Editing a minibinder against a phage-related protein

The target is a phage-related protein from the Terrabacteria group.

Target sequence: MRWTVLLSDEVRTWYVGLSPSGKAATDRIIERLATYGYMLRMPHSKPLGDGLHELRFVAEDVSRRITYVLDREHQAVTLTTFRKQRLNERAEILRARRAQSAHEKARAADKHEAMKKGRKKP

Starting binder sequence: SALASTAPMSERERRRLLRLLRRALPPLPPPLPEPDEDEDEDDYFDPEDRFPQIEAAEFLIARGDARGARAFIRRARRRVRHYRARQRRRRRQQ

Modelled complex:
């Protein structure tokens, strides 16, 4: 079953600034995620723990990461993106975990609001 | 311009670029357990990115972008050379 990949504002803004070849490389890794979902693994995806994952690919001659989470609705929600460098991994993973937490809080708030308005279940 | 990057590539040139790519990104030993804090960011190479690097170069070759493929291969060779030198230096220190 095919997954929907939702781009965060950060990932979308970065994507728009890519060269055509950078966009093509990104399109290919996004297509792999949409095709494989939770089955996507190394070398293209690495689990980071606590439901956080990272896509691993090359765009514009640099190693690139896009962090994301999976949900039960066959959706992959991207969070952050960064150029992988020697000394930035810990800081970028922490930043991705903060984005993950914010996403989970926003999702919980949306469910609460929906239940108040119509008792509609997601 | 970018439009000219799709110029025809002979099968002979394609095979030559693929040979150069294989030489530039050979199988590599895993990194040492401790991170290399002194590594230059421009020369950084993560051996876990070997296959994504190969895929990126193969895509350039497949679309006929010989100039892009050569530039990519040159950078890959430099990064791998530095990686190997660091591994040799660390083994001697142990």

All structures and effects on binding here are computed predictions, not measurements.

Trial 1, Y44->F + E48->W + R75->K, scores far below the starting design, which remains the reference (the best design so far). The edits remove the hydroxyl from a loop tyrosine that hydrogen-bonds to target K84, replace an acid paired with target K46 and R56, and shorten a base paired with target D61. The variant cannot be placed reliably, and no single edit can be blamed.

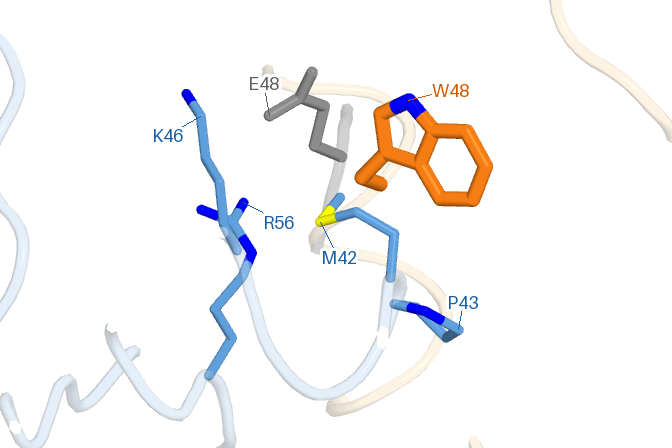
E48->W near target M42, K46 and R56, with the old side chain gray, the new one orange and target residues blue. In every panel, a dashed line is a polar contact in that particular model; some don't hold up in repeat predictions, and the text doesn't count them.

In trial 2, P52->L is predicted to bind better and becomes the reference. The proline, in binder helix 2, rests only against target F57, whereas leucine also reaches P43 and R56. The longer hydrophobic side chain probably fills this site better.

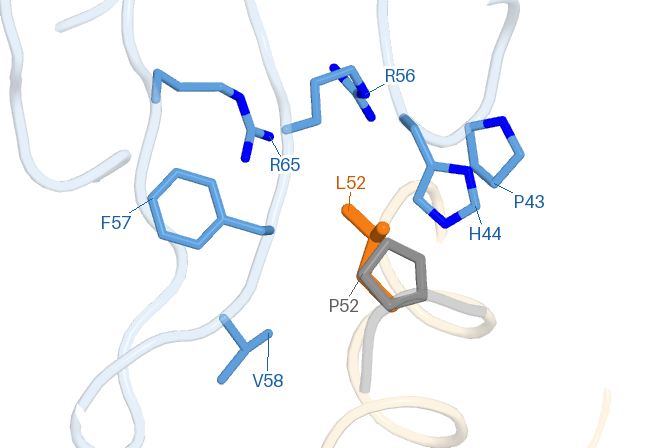
P52->L among target P43, R56 and F57.

Trial 3, P8->Y + L52->Y + F59->R, is expected to hurt greatly. Binder P8 has no stable contact, but L52 and F59 both provide hydrophobic packing that a bulkier or charged replacement could upset. The model finds no dependable binding mode, leaving the cause uncertain.

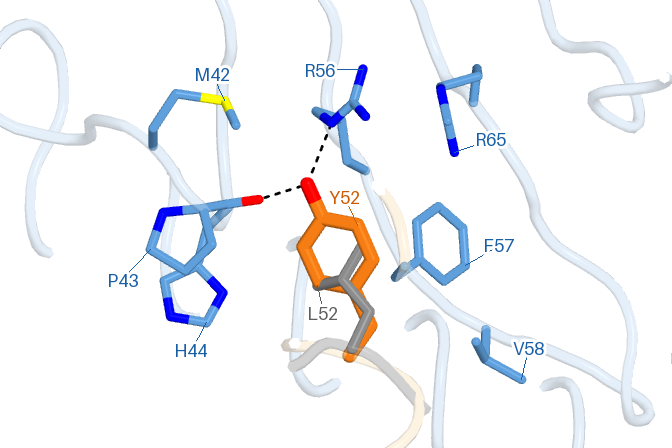
L52->Y with target P43, H44, R56 and F57.

D36->P, in trial 4, is predicted to destabilize the complex. This binder loop position loses its backbone hydrogen bond to target R86 and gains nothing in return. Proline lacks an amide hydrogen and restricts the backbone, either of which could explain the loss.

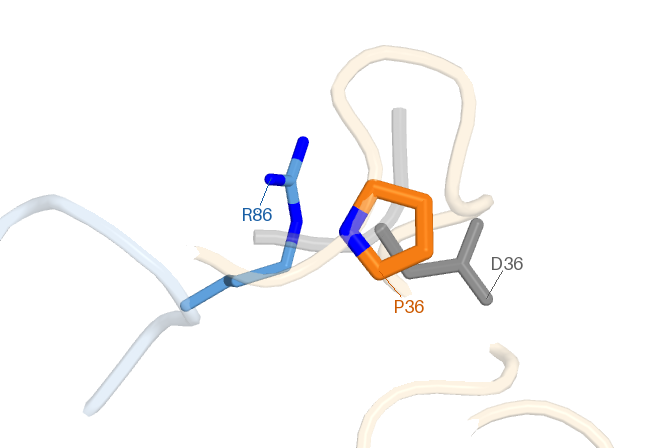
D36->P beside target R86.

Trial 5, Q53->W, scores above the reference and is carried forward. Glutamine in helix 2 touches only target V58. Tryptophan covers target V58, D61 and V62 and hydrogen-bonds to S63, suggesting that a broad ring with a polar NH suits this partly hydrophobic, partly polar surface.

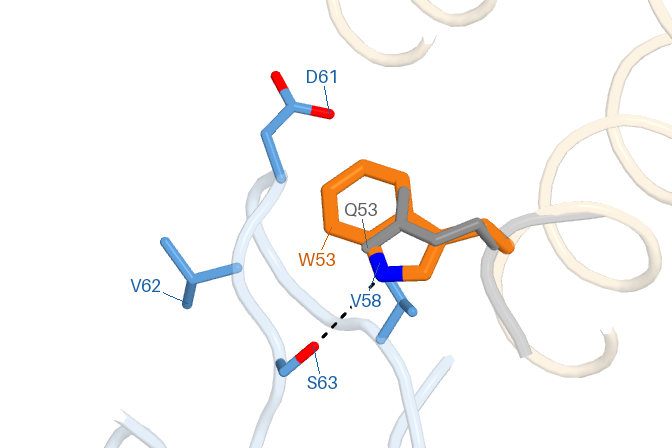
Q53->W with target V58, D61, V62 and S63.

In trial 6, F51->E scores about level with the reference and is not kept. Both side chains merely graze target P43, which may be why helix 2 tolerates an acid in place of a ring here.

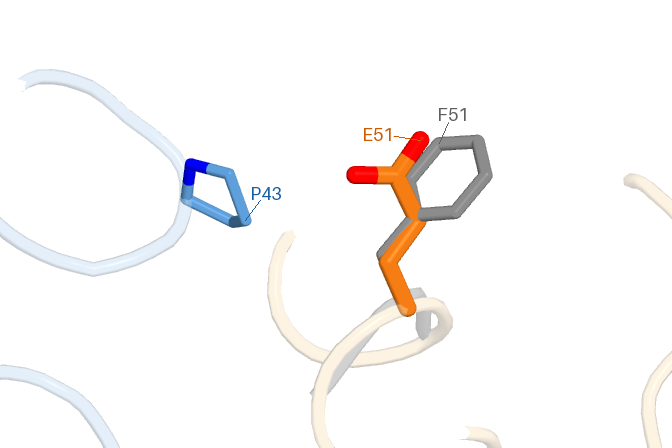
F51->E beside target P43.

Trial 7, A56->G + F59->L + R63->Q, is inferior by the score. Along helix 2, glycine gives up alanine's contact with target V58, leucine shifts the packing from target R28 to A24 and A25, and glutamine only brushes target S21 and A24. Lost packing or a more flexible helix could contribute, but the effects are not separated.

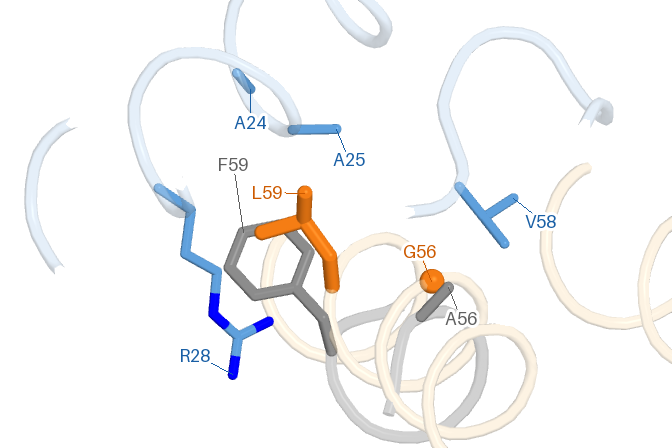
F59->L + A56->G with target A24, A25, R28 and V58.

E39->Q, in trial 8, leaves predicted binding essentially unchanged, so the reference stays. The loop glutamate makes only glancing contact with target R86 in the reference, as glutamine does with target R86 and L87. The charge appears dispensable here.

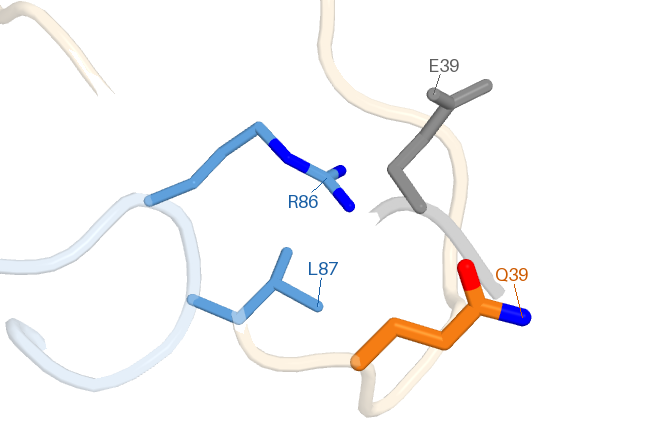
E39->Q near target R86 and L87, with the old binder overlaid on the new pose.

Trial 9, E39->W + F72->R + R79->W, is predicted to bind worse. Binder W39 gains packing against target R86. In helix 3, position 72 trades packing against target V58 and D61 for a salt bridge to D61, and position 79 loses its hydrogen bond to that residue's backbone. The new contacts apparently fail to make up for the losses.

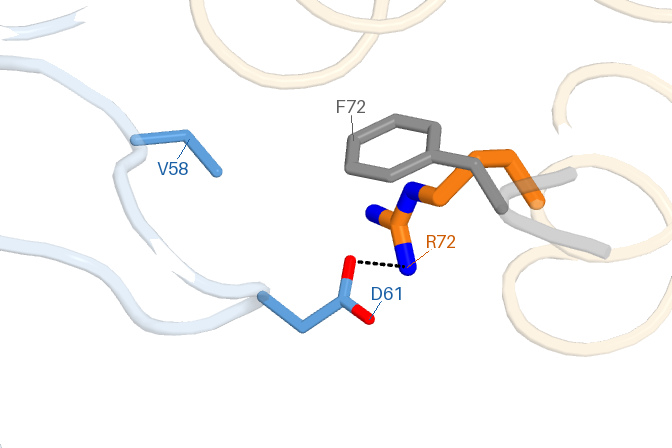
F72->R beside target V58 and D61.

In trial 10, Y44->D + D49->M + F59->G scores far below the reference. Binder D44 still touches target K84 but loses the tyrosine's hydrogen bond and its packing against target Q85 and R86. Neutral M49 cannot keep the salt bridges to target R56 and R65, and G59 hardly reaches target R28. Any of these losses could matter.

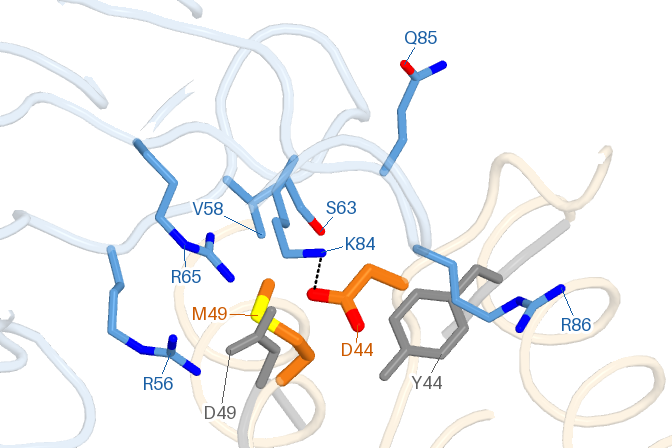
Y44->D + D49->M near target R56, R65, K84 and R86, with the old binder overlaid on the new pose.

Trial 11, L52->W, is predicted to destabilize the complex severely. Tryptophan keeps leucine's partners, adds target I29, H44 and V58, and hydrogen-bonds to the target backbone. However, binder W53 loses its contacts with target V62 and S63, and binder E55 loses its hydrogen bond to target H44. The large ring seems to gain contacts by displacing its neighbors.

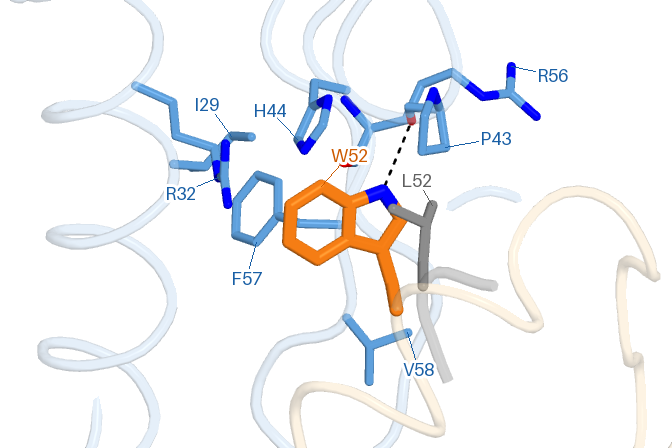
L52->W among target I29, P43, H44, R56 and F57.

E41->H + L52->Y + E55->H, in trial 12, is far inferior by the score. The edits replace a loop acid lying against target R86, enlarge position 52, and remove the acid that engages target R32 and H44. No reliable complex emerges, so crowding and lost charge pairing are only possible causes.

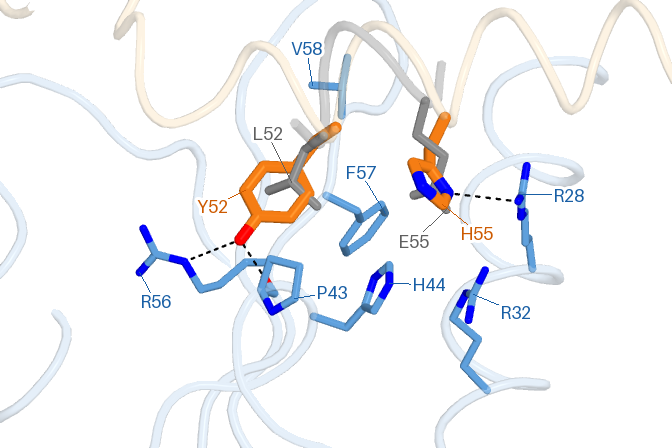
L52->Y + E55->H with target R32, P43, H44 and F57.

Trial 13, F51->E + F72->L + R90->Y, is expected to help, and all three edits enter the reference. Binder E51 still grazes target P43, L72 keeps target D61 but not V58, and Y90 in helix 3 makes no lasting contact. These local contacts do not explain the gain, although others appear elsewhere, including a salt bridge from binder D42 to target R83.

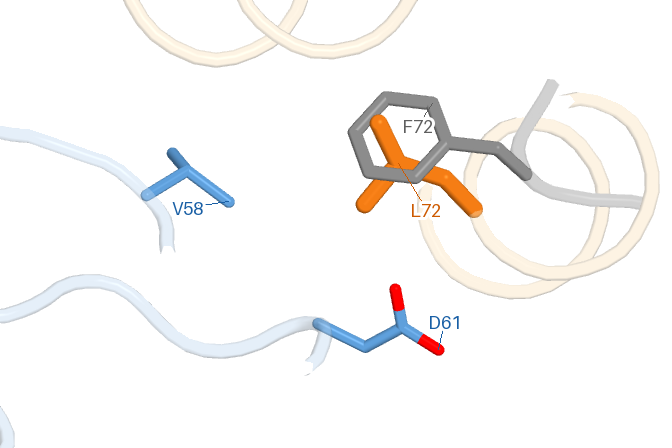
F72->L beside target V58 and D61.

In trial 14, A56->G + F59->L + A71->R is predicted to stabilize the complex and is kept. Alanine in helix 3 scarcely reaches target D61, while arginine lies against it and forms a salt bridge. Binder L59 adds target A25 to A24 and R28, and G56 loosens contact with target V58. Since the first two edits also appear in trial 7, arginine is a plausible source of the gain, but that trial includes R63->Q and uses another reference.

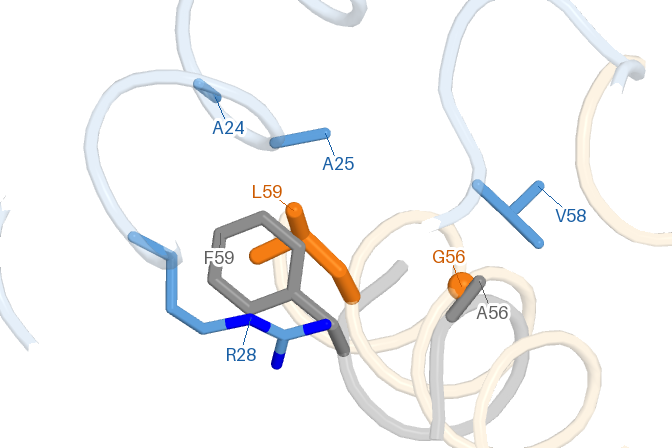
F59->L + A56->G with target A24, A25, R28 and V58.

Trial 15, E51->D + L52->W + L59->R, is predicted to bind far worse. It shortens the side chain against target P43 and puts a positive charge where leucine meets target R28. The new contacts cannot be modelled with confidence, but trial 11 suggests that the tryptophan alone could account for the drop.

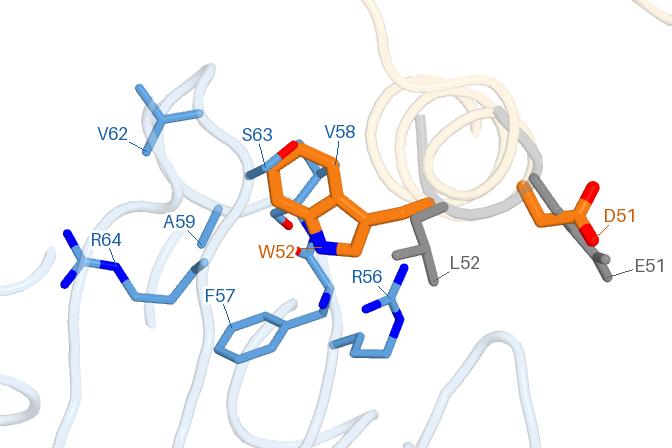
L52->W + E51->D near target R56, F57 and V58, with the variant overlaid on the earlier design's pose.

Trial 16, E48->Y + D49->Q + R71->E, scores far below the reference. It neutralizes the acids facing target R56 and R65 and reverses the charge facing target D61. Lost charge complementarity is a likely cause, though the variant's placement is too uncertain to confirm it.

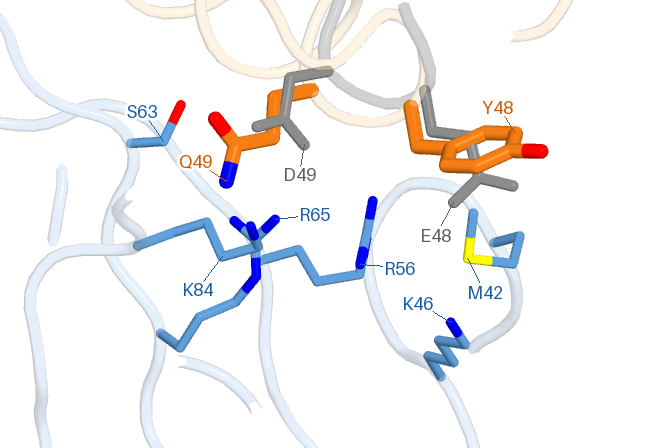
D49->Q + E48->Y near target R56, S63 and R65, with the variant overlaid on the earlier design's pose.

The best design overall comes from trial 14 and carries F51->E + P52->L + Q53->W + A56->G + F59->L + A71->R + F72->L + R90->Y. Its interface is confidently modelled, and it is predicted to bind far better than the start.

Final binder sequence: SALASTAPMSERERRRLLRLLRRALPPLPPPLPEPDEDEDEDDYFDPEDRELWIEGAELLIARGDARGARRLIRRARRRVRHYRARQRRYRRQQ

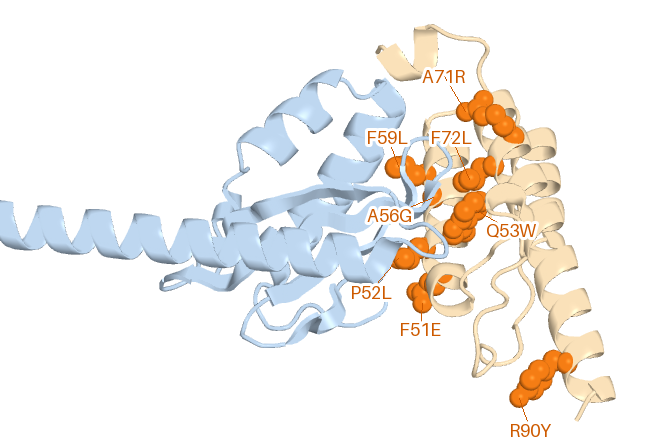
The final complex, with the target pale blue, the binder pale orange and side chains that differ from the start as orange spheres.

Against this target, the predictions favor a hydrophobic center on binder helix 2, flanked by complementary charges. Single edits support leucine at 52, against target P43, R56 and F57, and tryptophan at 53, against target V58 and S63. Combined edits suggest, less firmly, acids at 48 and 49 for target R56 and R65, glutamate at 55 for target R32 and H44, a hydrophobic side chain at 59 near target A24 and R28, and arginine at 71 for target D61. In the binder loop, the predictions favor keeping D36 and probably Y44 along target K84 to R86.

They disfavor proline at 36 and tryptophan at 52, and probably also tyrosine at 52 and removal of the acids at 48, 49 and 55. Extra contacts are not expected to help when they come at the cost of a neighbor's fit.